# Editing a nanobody against an RNA methyltransferase-associated protein

The nanobody covered a largely helical surface, where exposed hydrophobic side chains lay among charged ones, on an RNA 2-O ribose methyltransferase substrate binding domain-containing protein from Gemmatimonadota. All structures and binding effects described here were computed, not measured.

Target sequence: MASALVTQVRNLQRRRARKRSNLAVAEGVRLVEEALAAGVRFEGVVVAASALEHERIAALVQRLEAHAIEVEDVPDRVFDGLADADTPQGVLAVVAPRAWRLADLDLDAGSPVLVLDAVQDPGNVGTLIRTAFALGAAGTLLLPGTADLRNPKVLRGAMGATFRLPVVPLTEDEVGAWARREHVDLWAADVEGVALGRAERPARVAVVVGNEGAGVRPSVMSLARQRIAIPLARGAESLNVAVAAGILLYEVRHAR

Starting nanobody: QLQLVESGGGLVQAGGSMRLSCAASGFTFILGMGWHRQAPGKQRELVAKIGFGYIDYDDSVKGRFTISRDNTKNTVYLQMNSLKVEDTAVYYCAADVLDDGGLKEYWGQGTQVTVSS

Predicted complex (target, then binder):
């Protein structure tokens, strides 16, 4: 007879259950530590019996229990059926991350916004959110076709940034309306665009990066005030989308 | 393993010129490089910074100093012309690197520039 928590973890392997409940599975010692530090609401934590032998995990469990968070020990084979990671560490949590809204973006500080257009690989989405957080972006907007922000692979790739940085899913029409309303210029990454150093930075900017193969979709490109090219040393080779976003965010944050 | 090595400093007369170099080794990807300086009794301050498209200069050096970057060698240069006594300082190379721990700033050991009148 599976516990309610174990059953909940299994259900959350499906996207519809994650979206319906606004819950996610945070797997890994570091990710659970980051969720606790960020003050995220916990439904509970599952620990593999053998993992309790590790000093760091035992310390984490003590901290979780000090915060009155339910911790359930399970046999290793039960944990293996719950784990998503290739090399499980024996710890996972069910968390309720904050449901961010557009109003949570602090545009007054001049920090750029990152927009993800149909970025399909959960690893890339996680890395992009982590990059936006590290570079002081105001937040990240997820357009249709982008991997689910509650996907366990996204959460692991972001290394806790999803708990601290606003991440808002929205439609193409909504990003267009938001950009007009808030006076934000959309700058789309495009190899055919204006060289990065030649464009004058506006007071408010959102950098758009696109699908790993196809780039920014034409309908989203039509919303952009500027198309921006990164000068590449090798010419014809393209950059990984997270590296491209890092360069663009760094340049617009530090440019005058 | 990760190193920034400055070269080119020394003594120069006011009105003269000097070129500083900084070679970066062991880094996989550098977002930006630059030069800072610290005069005796003062805080370290930005002199010039260069990314992929943008260059930023402190107002006190605009028109006299030129920063440039050779991405094939991971090297940044600072050409200093029309040097003034107030340019006397230790000049530090800095690099901004994005890695698994976030955005980090790395520093060289510094090179002394002394401008005599």
């Amino acid at each position: 007879m599976a516990s309610a928590l174990v059953t909940q973890v299994r259900n959350l392997q499906r996207r519809r259950a994650r979206k319906r409940s606004n819950l996610a599975v945070a797997e890994g010692v570091r990710l659970v530590e980051e969720a606790l530090a960020a003050g995220v609401r916990f439904e509970g934590v599952v620990v593999a019996a053998s993992a309790l032998e590790h000093e760091r995990i035992a310390a984490l469990v003590q901290r979780l229990e000090a915060h009155a968070i339910e911790v359930e020990d399970v046999p290793d084979r039960v944990f293996d059926g719950l784990a998503d990671a290739d090399t499980p560490q024996g710890v996972l949590a069910v968390v309720a991350p904050r449901a961010w809204r557009l109003a949570d973006l602090d545009l007054d500080a001049g920090s750029p916004v990152l927009v993800l257009d149909a970025v399909q690989d959960p690893g890339n989405v996680g890395t992009l959110i982590r990059t936006a957080f590290a570079l002081g972006a105001a937040g990240t907007l997820l357009l249709p076709g982008t991997a689910d922000l509650r996907n366990p692979k996204v959460l692991r790739g972001a290394m806790g940034a999803t708990f601290r940085l606003p991440v808002v899913p929205l439609t193409e029409d909504e990003v267009g309306a938001w950009a007009r309303r808030e006076h934000v210029d959309l700058w789309a990454a495009d190899v055919e665009g204006v060289a990065l150093g030649r464009a004058e930075r506006p007071a408010r900017v959102a950098v758009v990066v696109g699908n790993e193969g196809a780039g920014v979709r034409p309908s989203v490109m039509s919303l952009a005030r500027q198309r921006i090219a990164i000068p590449l040393a090798r010419g014809a080779e393209s950059l990984n989308v997270a590296v491209a976003a890092g360069i663009l965010l760094y340049e617009v944050r530090h440019a005058r | 393993q990760l190193q920034l090595v400055e070269s080119g400093g020394g003594l120069v007369q006011a009105g003269g010129s000097m070129r500083l170099s900084c070679a970066a080794s062991g880094f996989t990807f550098i977002l930006g490089m630059g030069w800072h300086r610290q005069a005796p009794g003062k805080q370290r301050e930005l002199v010039a910074k260069i990314g992929f498209g943008y260059i930023d200069y402190d107002d006190s050096v605009k028109g006299r100093f030129t920063i440039s970057r050779d991405n094939t060698k991971n090297t940044v240069y600072l050409q200093m012309n029309s040097l003034k006594v107030e340019d006397t300082a230790v000049y530090y190379c800095a690099a901004d690197v994005l890695d698994d721990g976030g955005l980090k700033e790395y520093w060289g050991q510094g090179t002394q520039v002394t401008v005599s009148s």

Residues were numbered sequentially along each chain, without an antibody scheme. Initially, CDR1 lay against target V243, I247 and Y250, CDR2 gathered around target E251, and CDR3 reached target R130, L135 and Y250. Each round edited the best nanobody so far, called the incumbent, and was judged against it.

## Round 1: L31I

L31 in CDR1 rested on target I247 and Y250. The L31I variant was predicted to bind worse and was dropped. Isoleucine kept only the Y250 contact, although binder L98 gained one with target G246. Branching closer to the backbone probably put I247 out of reach.

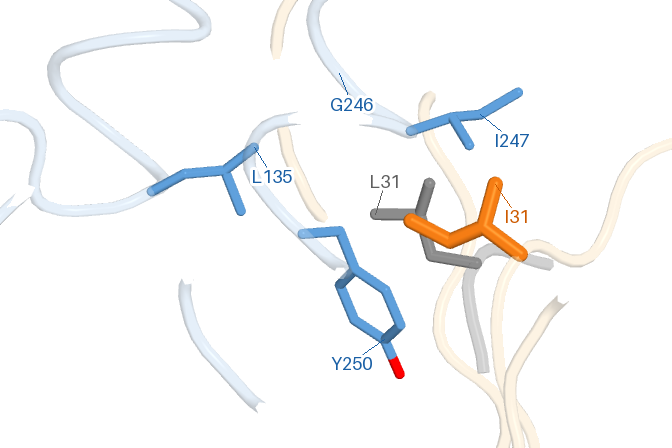
L31I, with the old side chain gray, the new one orange, and target residues, including I247 and Y250, blue. Only one of the repeated predictions is pictured each time, with dashes for its possible hydrogen bonds; some don't hold up in repeat predictions, and the text doesn't count them.

## Round 2: Y54W and G102D

Y54 in CDR2 touched target E251 and A255, with a backbone hydrogen bond to E251, while G102 in CDR3 grazed target A134. Together, Y54W and G102D improved predicted binding and were carried forward. W54 lay against target Y250, E251 and H254 and hydrogen-bonded to E251, while D102 formed a salt bridge with target R130. The broader ring, the charge pairing or both may have helped.

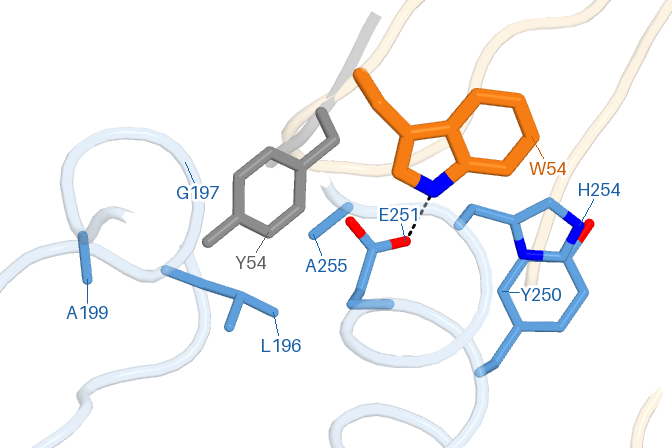
Y54W with target Y250, E251, H254 and A255.

## Round 3: G101I

G101 in CDR3 only skimmed target T127, R130, T131 and A134. The computed effect of G101I was favorable for binding, making this variant the incumbent. Isoleucine settled against target R130 and F133, plausibly burying more surface. The pose shifted: binder D100 paired with target R30, the binder's G32 backbone bonded to target Y250, and binder D102 lost its salt bridge.

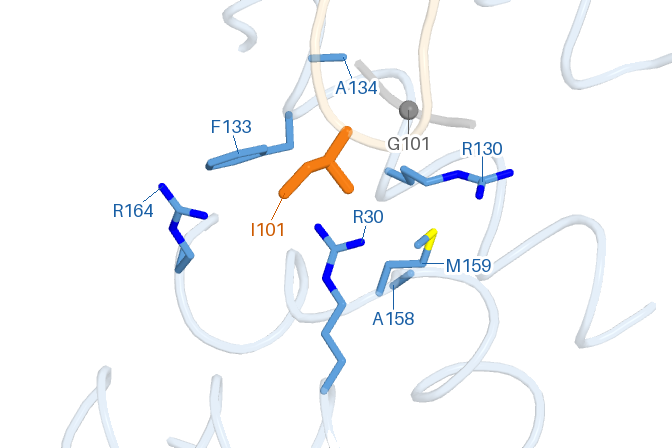
G101I with target R130 and F133, the old binder overlaid on the new pose.

## Round 4: F29Y, G51S and G53L

F29 in CDR1 touched target V243 and I247. In CDR2, G51 brushed target Y250 and E251, and the G53 backbone bonded to E251. The variant was predicted to bind far worse and was discarded. S51 hydrogen-bonded to E251 and L53 reached target L196 and P231, but Y29 lost I247, and binder G32 and F52 lost Y250. These losses may have outweighed the gains.

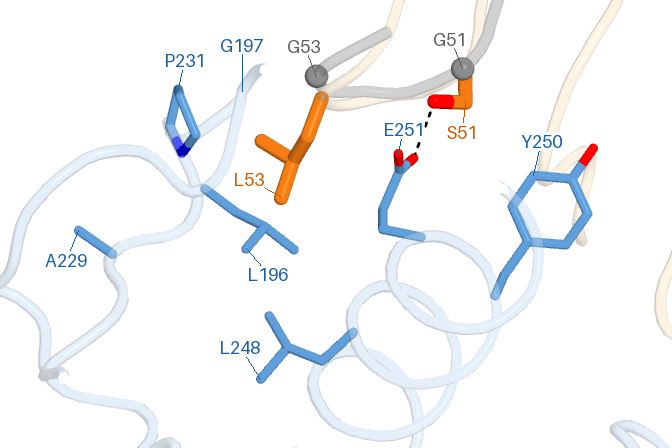
G53L and G51S with target L196, P231 and E251.

## Round 5: G53Q and D56T

G53 held target E251 through its backbone, and D56, also in CDR2, hydrogen-bonded to target H254. The pair of edits greatly impaired modelled binding and was rejected. Q53 reached target G197 and P231, but T56 made no lasting contact, and binder G32 and F52 again lost target Y250. Either edit could have been responsible.

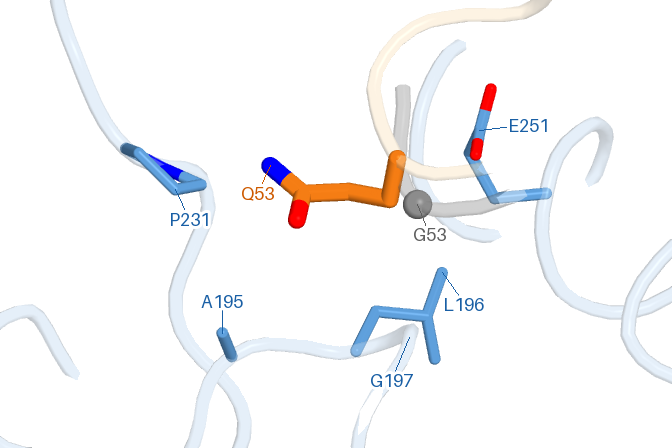
G53Q with target G197, P231 and E251.

## Round 6: G51F, F52L and D56Y

G51 sat loosely by target Y250 and E251, F52 pressed on both and on target I247, and D56 bonded to target H254. The predicted effect was strongly unfavorable, so the incumbent stood. The variant could not be placed reliably, leaving no contacts to explain the result.

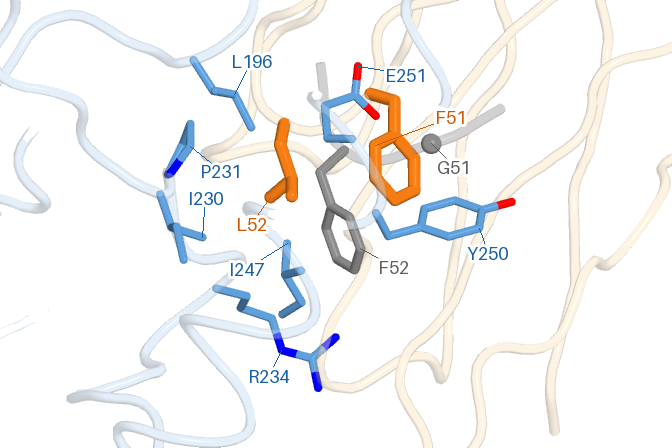
F52L and G51F with target I247, Y250 and E251.

## Round 7: F29W, W54N and D100E

F29 covered target V243 and I247, W54 engaged target Y250, E251 and H254, and D100 met target R30 and M159. This variant was expected to bind far worse and was set aside. Its position on the target was uncertain, and no single edit could be blamed.

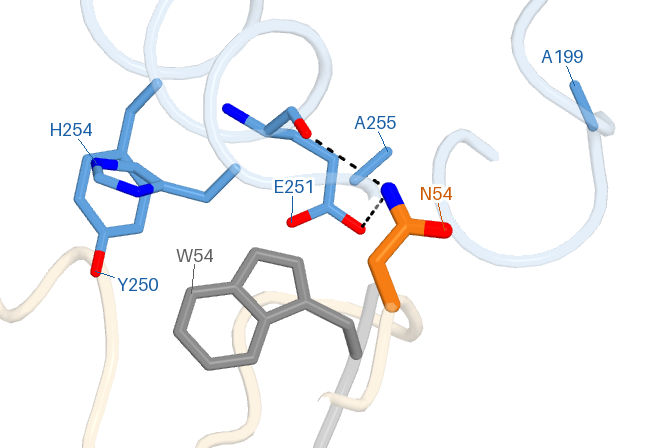
W54N with target Y250, E251 and H254.

## Round 8: W54F, D56E and I101G

W54 and D56 hydrogen-bonded to target E251 and H254, respectively, while I101 touched target R130 and F133. The edits left predicted binding about level, and the incumbent remained. F54 lay against target Y250, E251 and H254, whereas E56 and G101 made only glancing contact. A shifted pose restored the salt bridge from binder D102 to target R130, perhaps offsetting the lost bonds.

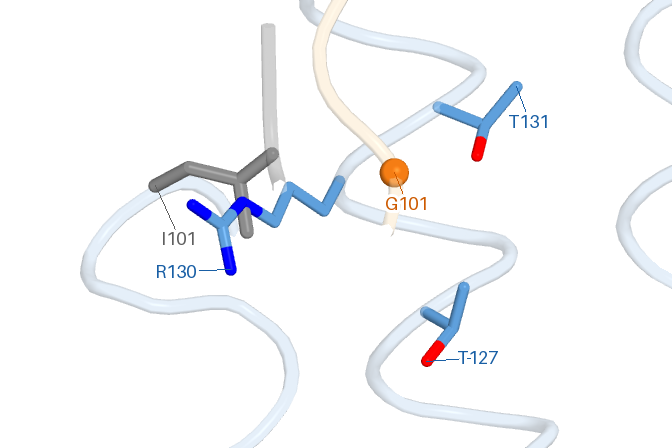
I101G with target T127, R130 and T131, the old binder overlaid on the new pose.

## Round 9: W54Y, D100G and I101G

W54 rested on target Y250 and H254, D100 paired with target R30, and I101 touched target R130 and F133. The computed effect was unfavorable, and the edits were dropped. Y54 still met both aromatic partners, and binder D102 regained R130 as the pose moved. The glycines gave up the side-chain contacts at 100 and 101 and may have loosened CDR3.

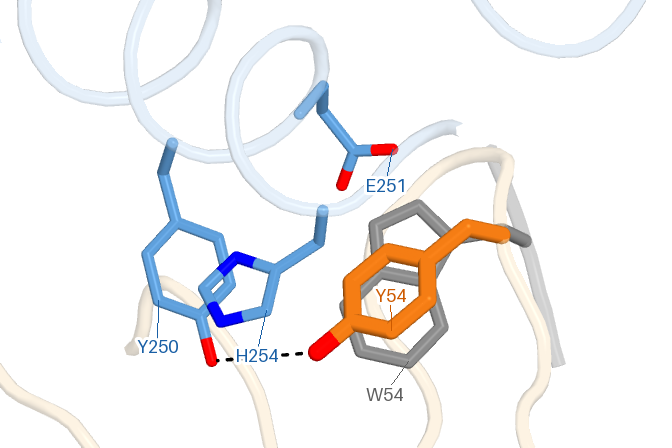
W54Y with target Y250, E251 and H254.

## Round 10: D56F

D56 hydrogen-bonded to target H254. The D56F variant was predicted to bind worse and was not kept. Phenylalanine found no stable partner, while binder F52 lost target Y250 and binder D100 lost target R30. This isolated edit suggested that H254 favored a polar partner here.

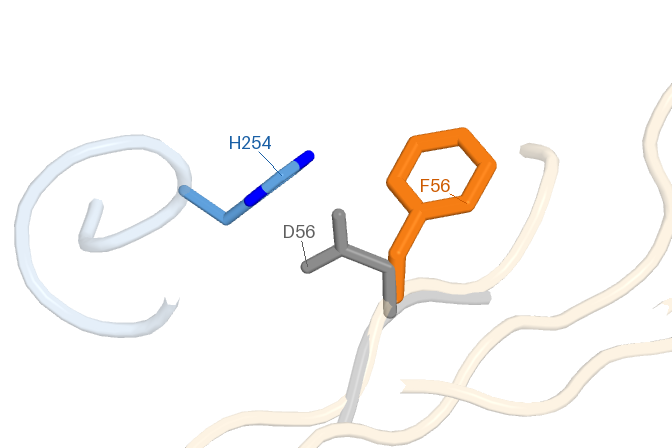
D56F with target H254.

## Round 11: F52V, W54Y and I101V

F52 and W54 together covered target I247, Y250, E251 and H254, and I101 touched target R130 and F133. The edits sharply impaired predicted binding, leaving the incumbent in place. V52 lost Y250 and V101 lost F133, although binder K49 gained a hydrogen bond to H254. The smaller side chains probably filled the interface less well.

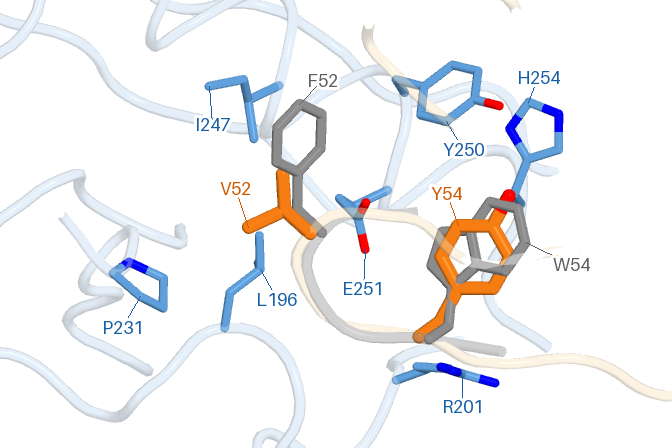
F52V and W54Y with target I247, Y250, E251 and H254.

## Round 12: F29V, G53T and I101G

F29 touched target V243 and I247, G53 offered target E251 only its backbone, and I101 met target R130 and F133. The modelled effect was favorable, and this variant became the incumbent. V29 kept only V243, but T53 added a hydrogen bond to E251 and nestled against target L196 and G197. In a shifted pose, the G101 backbone bonded to target T131 and binder D102 again paired with R130. These polar contacts may have driven the gain, though no edit was tested alone.

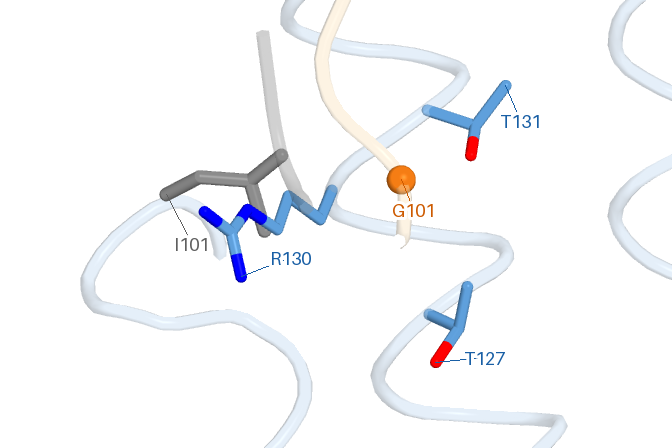
I101G with target T127, R130 and T131, the old binder superimposed on the new pose.

## Round 13: L103F

L103 in CDR3 leaned on target L135. The L103F variant was predicted to bind about equally and was not adopted. The ring additionally reached target A134, Y250 and R253, but binder G101 lost some hydrogen bonding to target T131, possibly cancelling the benefit.

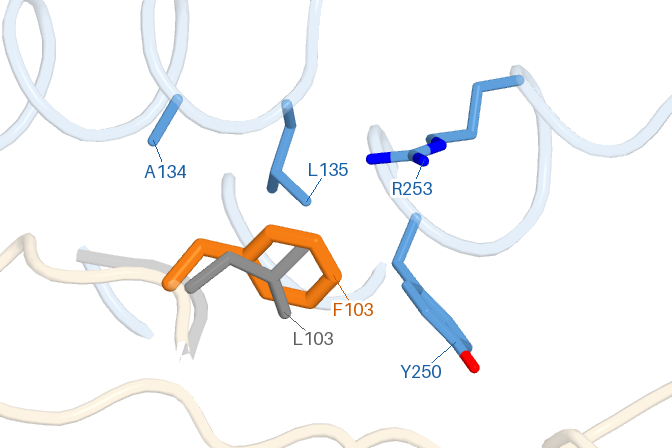
L103F with target A134, L135, Y250 and R253.

## Round 14: D100G

D100 now bonded to target R130 through its backbone. D100G did not appreciably move predicted binding, so aspartate stayed. Glycine made the same bond, suggesting that the side chain contributed little in this pose.

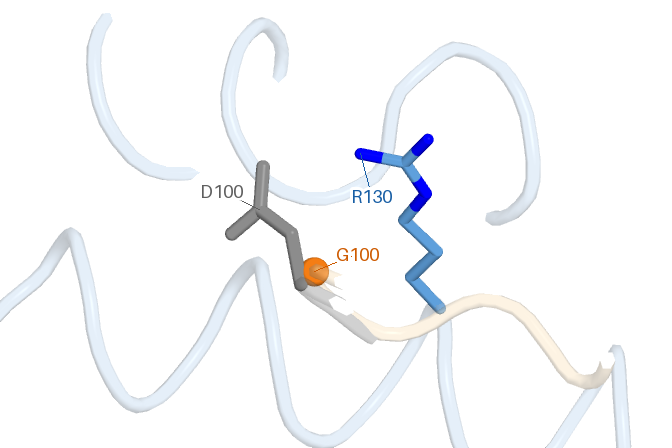
D100G with target R130.

## Round 15: T53I

T53 touched target L196 and G197 and hydrogen-bonded to target E251. The computed effect of T53I was unfavorable, and threonine was retained. Isoleucine preserved the packing and the backbone bond but lacked a hydroxyl for the E251 carboxylate, a likely cause of the decline. Binder D56 also lost target H254.

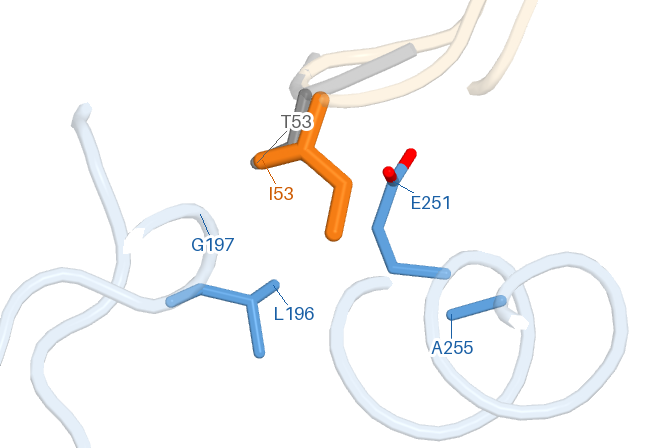
T53I with target L196, G197 and E251.

## Round 16: V29F, K49F and G101W

V29 touched target V243, K49 in CDR2 grazed target Y250, and the G101 backbone bonded to target T131. The variant was predicted to bind worse and was rejected. F29 moved to target I247, and F49 remained peripheral. W101 spread over target T127, R130, A242 and V243, but the T131 bonds vanished, as did the links from binder D102 and D56 to target R130 and H254. Added bulk apparently did not replace those polar contacts.

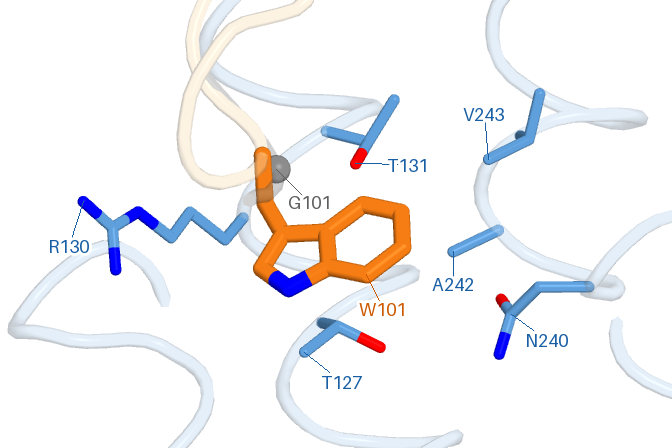
G101W with target T127, R130, T131, A242 and V243.

## The resulting design

The best design came from round 12 and was predicted to bind far better than the start, with a confidently modelled interface. It carried F29V, G53T, Y54W and G102D, with position 101 back at glycine.

Final nanobody: QLQLVESGGGLVQAGGSMRLSCAASGFTVILGMGWHRQAPGKQRELVAKIGFTWIDYDDSVKGRFTISRDNTKNTVYLQMNSLKVEDTAVYYCAADVLDDGDLKEYWGQGTQVTVSS

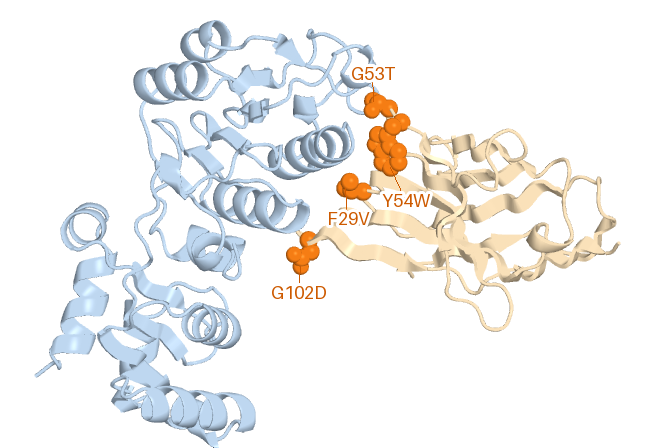
The final complex, with the target pale blue, the binder pale orange and side chains that differ from the start as orange spheres.

## What this target wanted from a binder

The predictions favored a CDR2 built around target Y250, E251 and H254: aromatic rings at binder positions 52 and 54, a small hydroxyl-bearing side chain at 53, and aspartate at 56. Leucine at 31 covered target I247 and Y250, with binder D96 also bonding to Y250. Modest hydrophobic side chains sufficed at 29 and 103. In the final pose, glycine at 101 presented its backbone to target T131, and an acid at 102 met target R130.

The predictions argued against isoleucine at 31 and against trading the hydrogen bonds at 53 or 56 for hydrophobic bulk. Combinations that shrank F52 or put tryptophan at 101 were also disfavored.